Engineer: The target is glucose 1-dehydrogenase: MTGESRIFDGRAVLVTGGGTGIGRAVARAFARHGARVAVAGRTERTLKETVALIEADGGEAAALTADVTSAAEVSALVAGTVRRFGGLDVAVNNVGVFPPPAAVADITEEQWHHALDTNLTGIWLSMKYEIAHMREHGGGAVVNIASNIGAHRRAPGLGAYAASKAAVSVLTRTAALDHIRDGVRINAVSPGPVDTPMSSRPGETPEQKAARLRDELPLGRASSPEEIAAAVLHLASPAAASTVGADLVLDGAATA

The starting nanobody is: EVQLVESGGGLVQAGGSLRLSCAASGFIFSDYVMGWYRQAPGKQRVVVASISKPGATTYPDSVKGRFTISRDNAKNTVYLQMNSLKPEDTAVYYCAKIVNRGFGEIHWGQGTQVTVSS

Folding the sequences together gives this model.
Amino acid sequence: MTGESRIFDGRAVLVTGGGTGIGRAVARAFARHGARVAVAGRTERTLKETVALIEADGGEAAALTADVTSAAEVSALVAGTVRRFGGLDVAVNNVGVFPPPAAVADITEEQWHHALDTNLTGIWLSMKYEIAHMREHGGGAVVNIASNIGAHRRAPGLGAYAASKAAVSVLTRTAALDHIRDGVRINAVSPGPVDTPMSSRPGETPEQKAARLRDELPLGRASSPEEIAAAVLHLASPAAASTVGADLVLDGAATA
Amino acid sequence: EVQLVESGGGLVQAGGSLRLSCAASGFIFSDYVMGWYRQAPGKQRVVVASISKPGATTYPDSVKGRFTISRDNAKNTVYLQMNSLKPEDTAVYYCAKIVNRGFGEIHWGQGTQVTVSS
């Protein structure tokens, strides 16, 4: 640890969707602050890339493949994290998909189920097994990655996505009420555009993207994955002890 | 005032055994999850065993089958039985009262040194 606070020293942290984007940045940030991090997702290669980045920084991590839409695999994922690190202190539930745009009447049943299964059911199953462990083992912190597209704003063509992410925001609040007396603090982060491949439009050059975001966003740019990670770390930290059931919007005032 | 006093550490040859004890006072012992953590020189403090209020235990794979945590609520004491010790187990071992991990509230003992010679 070279100059960074070790506020998560020795803590066991699970990050789903940890192979790329926000999840990778979150995993690296926890590791830089002393955590031992399990990164989970469906694609082993990208998870191992995240582990290698953490280890190159002097941190400790493990890659655990899991499909969060499978109850059996999520149960095994939580158990595997506990076996690897001896417990589970923090869980960050970040798996999501962004379906192709379609007007509400044109959303196919396949697109609808895919969005809800991945973005909502996956978060629910993750919380189910994380909380089951945490409430029996001294508590913990959970952070769900929702979206500003959902509970905070809508856009034409994004009905399945927005519905799924709004439901995550609602479920987070209910889970927080249900489990605060179990010693489990549960919150959400709702990012706006983040500088990842997901924020690009088809056929858009980097220069065209930058100009578009400068014009469209109050901040004049997308958030970095590291800016999102900083908020996640705060919500997971003891400094956020009174922050329970919150949905923290990180979109540079796009939905103010 | 929470007090956690570890004992039972010392020097042992590889393959040997030690039993650590942690005498607890200043709180209702049976109301809390208890744990054992260790910190090797230059390393972070990490959990090696925990035991829930009803007695469910968890262990990382690094000590599986070798370490056993137990609690005696009548004596306000938590134990760590360490068998088949390896040089890698050399560390200061800390008893922990786990009040709430989500709020970062863990109370520590002063620790007891375990040294495993090859």

Analyst: Every structure and every effect on binding here is a computational prediction, not a measurement.

Engineer: I need a binder at least as good as the starting design. Does Arg101His clear that bar?

Analyst: No, it is predicted to fall far short. Arg101, in the binder's CDR3 loop, forms a salt bridge with target Asp89 and hydrogen bonds to the backbone of target His137 and Gly138. Histidine is shorter and mostly neutral, so it probably cannot replace that charge pair. The variant has no reliable placement on the target.

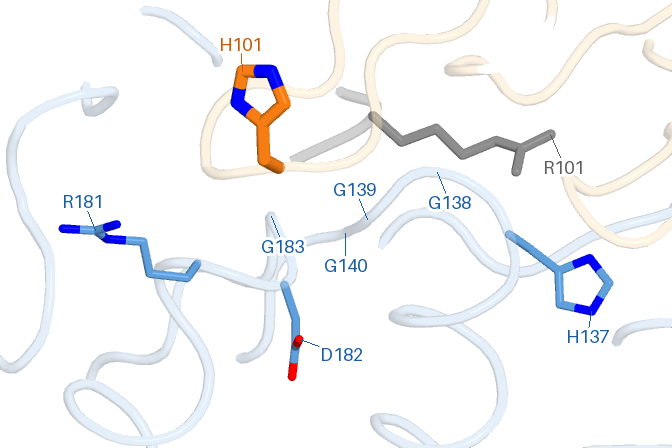
Arg101His laid onto the earlier pose, with the old side chain gray, the new one orange and target residues, including His137 and Gly138, blue. Here and below, any dashes link polar atoms that lie close in one sampled model; the description keeps to bonds found in a majority of the models.

Engineer: Is Arg101Ala predicted to improve on the parent, our best design so far?

Analyst: No, it is a large step backward, and its binding position is uncertain. Alanine offers neither charge nor reach, which again suggests that the bridge to target Asp89 matters.

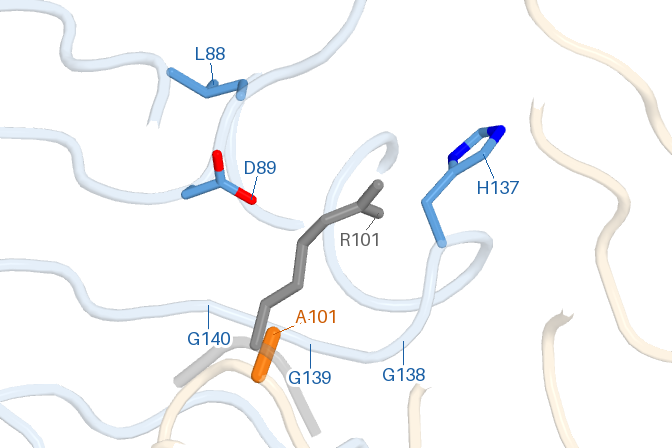
Arg101Ala with target Asp89, His137 and Gly138.

Engineer: How does Thr58Tyr fare against the parent?

Analyst: Far worse, by prediction. Thr58 in CDR2 rests against target Val82 and hydrogen bonds to the backbone of target Gly86. A tyrosine ring may be too bulky here, though there is no dependable pose to confirm that.

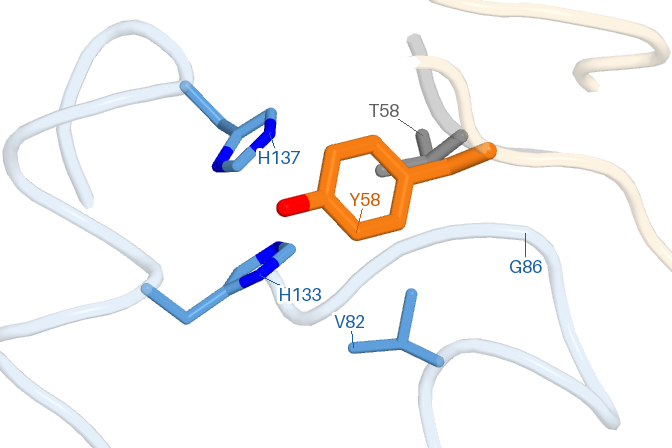
Thr58Tyr with target Val82, Gly86, His133 and His137.

Engineer: Can Gly102Leu out-bind the parent?

Analyst: No, it is expected to fall far short. The backbone of Gly102 in CDR3 hydrogen bonds to target Arg185. With leucine, no clear binding arrangement emerges. Its large side chain may crowd the target or distort the loop.

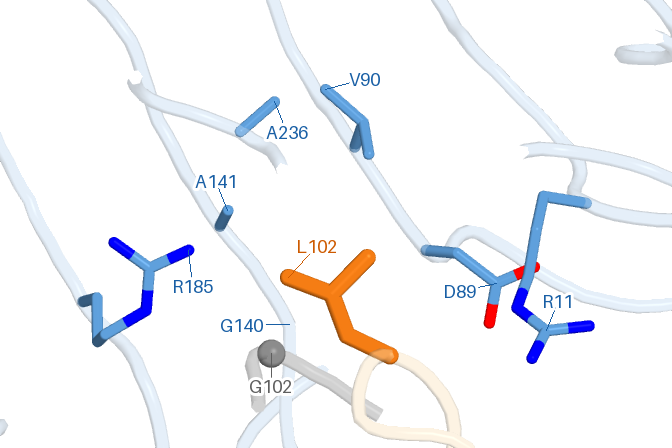
Gly102Leu with target Asp89, Gly140, Ala141 and Arg185.

Engineer: True or false: with Thr58Ile, the nanobody no longer binds as well as the parent.

Analyst: False; it is predicted to bind better and becomes the parent. Isoleucine gives up threonine's hydrogen bond but lies against target Val82, Gly86 and His137. It keeps threonine's branched shape and adds nonpolar surface, which seems to suit this patch.

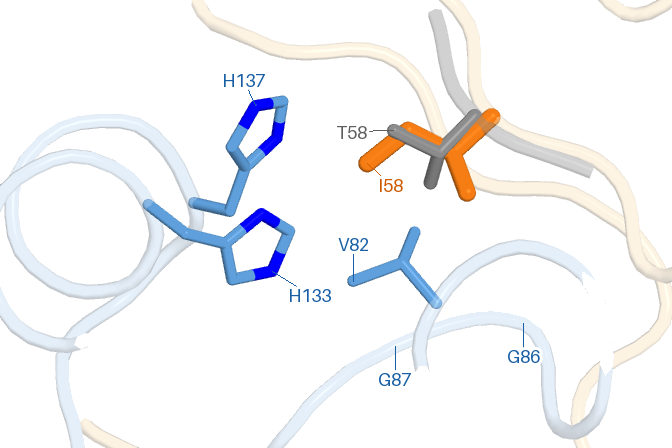
Thr58Ile with target Val82, Gly86 and His137.

Engineer: How would you describe the impact of Pro54Glu on binding?

Analyst: Negative, according to the prediction, so proline stays. Pro54 in CDR2 only grazes target Glu136. Glutamate puts a second negative charge close to that residue, and repulsion is the likely cost.

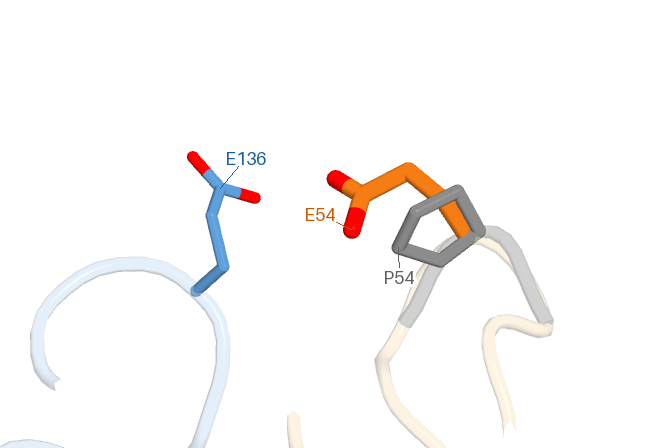
Pro54Glu with target Glu136.

Engineer: Is Gly102Ala at least as good as the parent?

Analyst: Yes, it roughly matches it in prediction, but is not carried forward. Alanine touches target Gly140 and Arg185, while the backbone hydrogen bond to Arg185 disappears, as does the packing of binder Asn100 against target Gly183. Gains and losses may cancel. There seems to be room for a methyl group, though not for leucine.

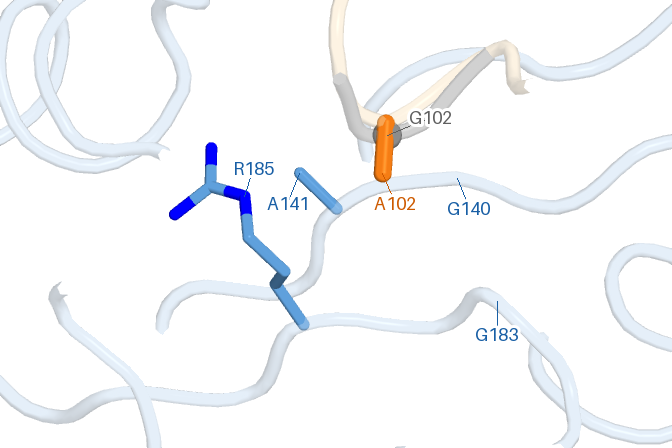
Gly102Ala with target Gly140, Gly183 and Arg185.

Engineer: Is Phe103Tyr predicted to be an improvement?

Analyst: Yes, and it becomes the parent. Either ring at this CDR3 position sits against target Arg185 and Ala241. Nearby, binder Arg101 gains packing with target Asp89 and loses it with target Gly139. The added hydroxyl shows no hydrogen bond to the target, so the contacts do not clearly explain the gain.

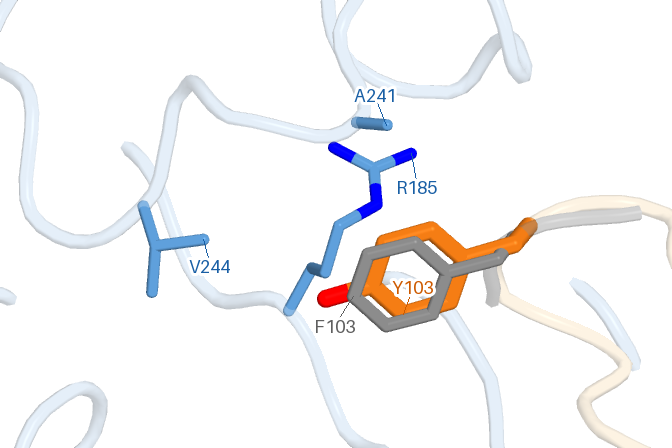
Phe103Tyr with target Arg185, Ala241 and Val244.

Engineer: How does Val33His+Ile98Gln fare?

Analyst: It is computed to fare far worse, and is dropped. In the parent, Val33 in CDR1 leans on target His137 and Gly138, while Ile98 in CDR3 just brushes that glycine. The variant cannot be placed with confidence. Making both side chains polar may spoil the local packing, but neither mutation can be blamed individually.

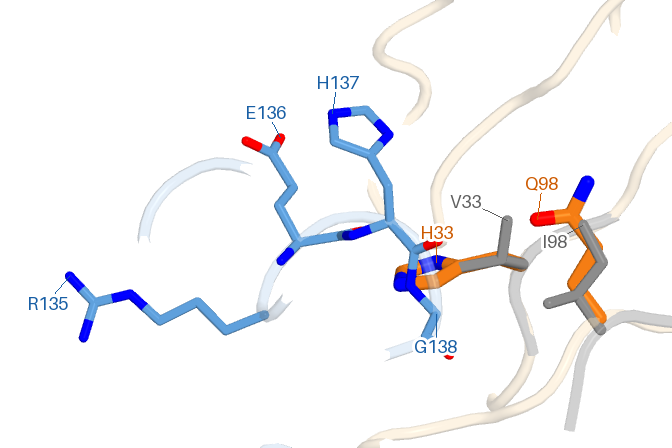
Val33His+Ile98Gln laid onto the earlier pose, with target Glu136, His137 and Gly138.

Engineer: Can Ile58Asn out-bind the parent?

Analyst: No, its predicted binding falls short, so isoleucine stays. Asparagine still touches target Val82 and gains a hydrogen bond to target His137, but loses the packing against that histidine and target Gly86. In the binder's framework, Gln44 also shifts its packing from target Arg36 to Asp9. As with threonine, a hydrogen bond seems worth less here than a nonpolar fit.

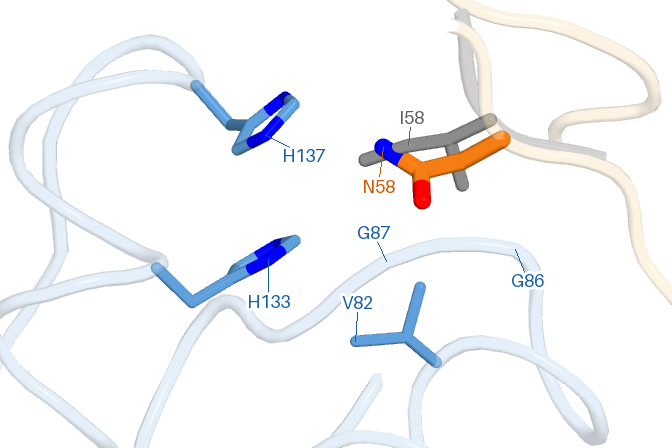
Ile58Asn with target Val82, Gly86 and His137.

Engineer: True or false: with Glu105Asp, the nanobody no longer binds as well as the parent.

Analyst: False; it is predicted to bind about as well, and the parent is unchanged. Neither acid at this CDR3 position keeps a steady contact with the target. Binder Gln44 loses its packing against target Arg36, at little apparent cost.

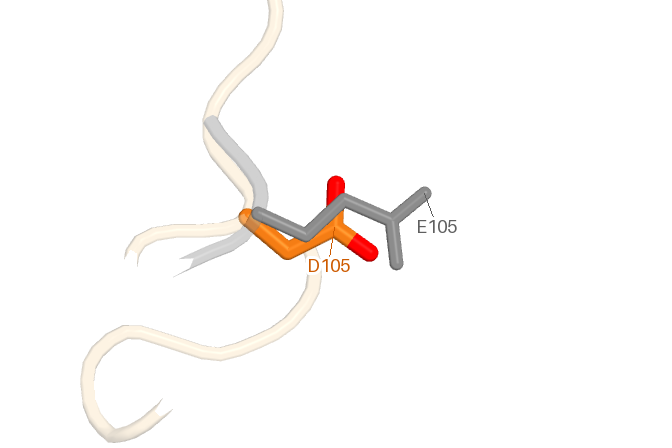
Glu105Asp, with no target residue close enough to be drawn.

Engineer: What is the impact of Pro54Ser+Glu105Asp on binding?

Analyst: Positive, as modelled, and both mutations are carried forward. Where proline hardly reaches target Glu136, Ser54 hydrogen bonds to it, and binder Ser52 now does too. Binder Arg101 loses its hydrogen bond to the backbone of target His137, and binder Asp105 still has no lasting contact. Since Glu105Asp alone is about neutral, serine probably supplies the gain, offering a small donor to the charge that seems to repel glutamate.

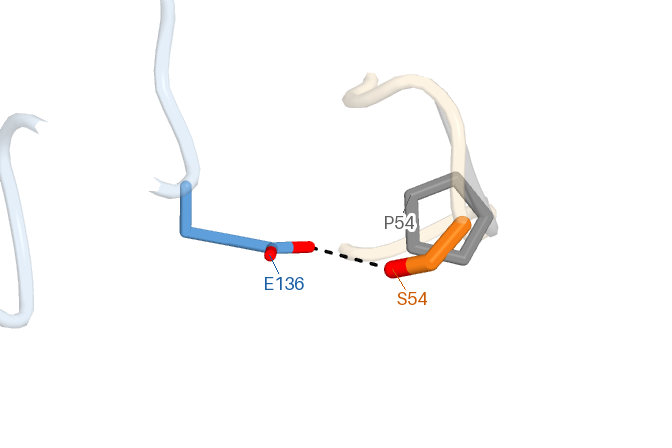
Pro54Ser with target Glu136.

Engineer: I need something at least as good as this parent. Does Arg101Tyr qualify?

Analyst: No, it is predicted to fall far short. Tyrosine lies against target Arg11 and Asp89 and keeps the backbone hydrogen bond with target Gly138. It loses the salt bridge to Asp89 and a backbone hydrogen bond to Arg11, and binder Gln44 comes away from target Gly10. Packing apparently cannot substitute for arginine's charge.

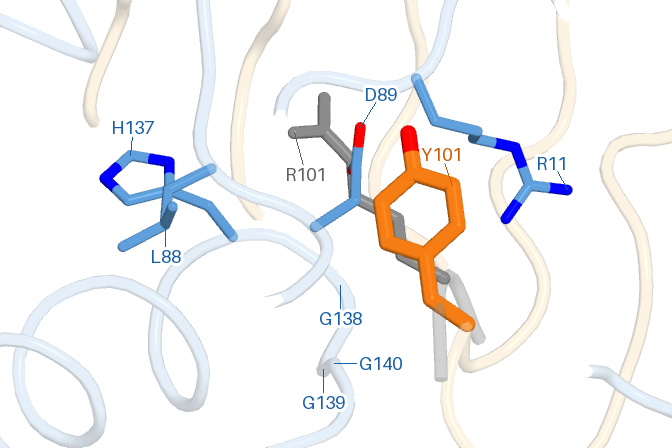
Arg101Tyr with target Arg11, Asp89 and Gly138.

Engineer: Is Gly104Glu predicted to improve on the parent?

Analyst: No, it is a step backward. Gly104 in CDR3 only skims target Arg11 and Pro238. Glutamate rests against both, and binder Tyr103 gains a hydrogen bond to the backbone of target Ala241. However, binder Arg101 loses its backbone hydrogen bond to target Arg11, and binder Gln44 its packing with target Gly10. No new salt bridge forms, and the loop may need glycine's flexibility.

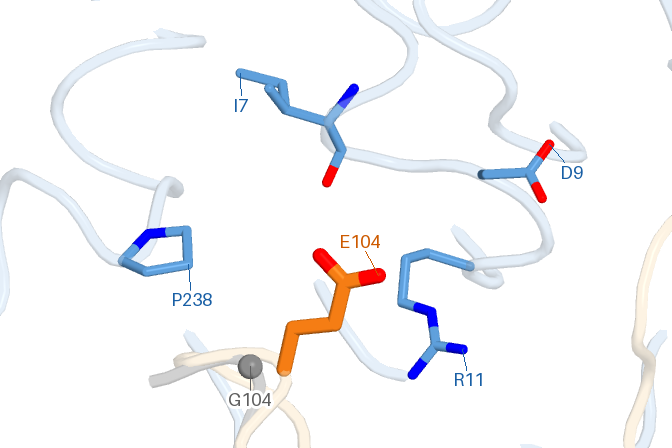
Gly104Glu with target Asp9, Arg11 and Pro238.

Engineer: Which design is best overall?

Analyst: The one carrying Pro54Ser+Thr58Ile+Phe103Tyr+Glu105Asp, which has a confidently modelled interface and is predicted to bind far better than the start: EVQLVESGGGLVQAGGSLRLSCAASGFIFSDYVMGWYRQAPGKQRVVVASISKSGATIYPDSVKGRFTISRDNAKNTVYLQMNSLKPEDTAVYYCAKIVNRGYGDIHWGQGTQVTVSS

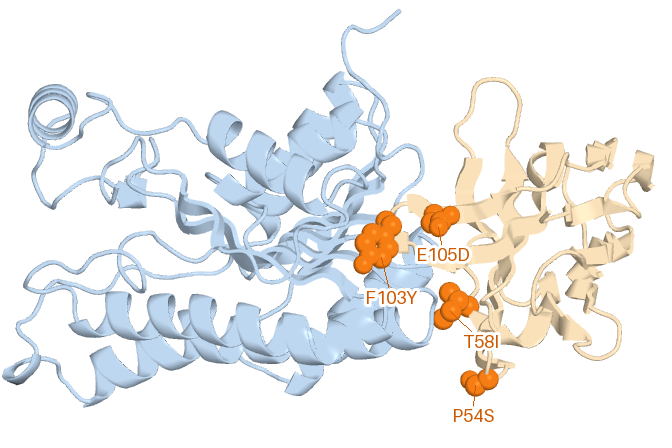
The whole final complex, with the target pale blue, the binder pale orange and side chains that differ from the start as orange spheres.

Engineer: What does this target want from a binder?

Analyst: In the binder's CDR3, the predictions favor arginine at 101 to pair with target Asp89, glycine or alanine at 102, tyrosine at 103 against target Arg185 and Ala241, and glycine over glutamate at 104. Either acid serves at 105. In CDR2, they favor serine at 54 as a donor to target Glu136, and a medium-sized nonpolar side chain, isoleucine, at 58 against target Val82, Gly86, His133 and His137. Binder framework residues Gln44, Val46, Val47, Pro60 and Asp61 also make contact, though no variant tests them.

The predictions argue against replacing binder Arg101, placing a negative charge at 54, using tyrosine or asparagine at 58, adding leucine's bulk at 102, or making 33 and 98 polar together.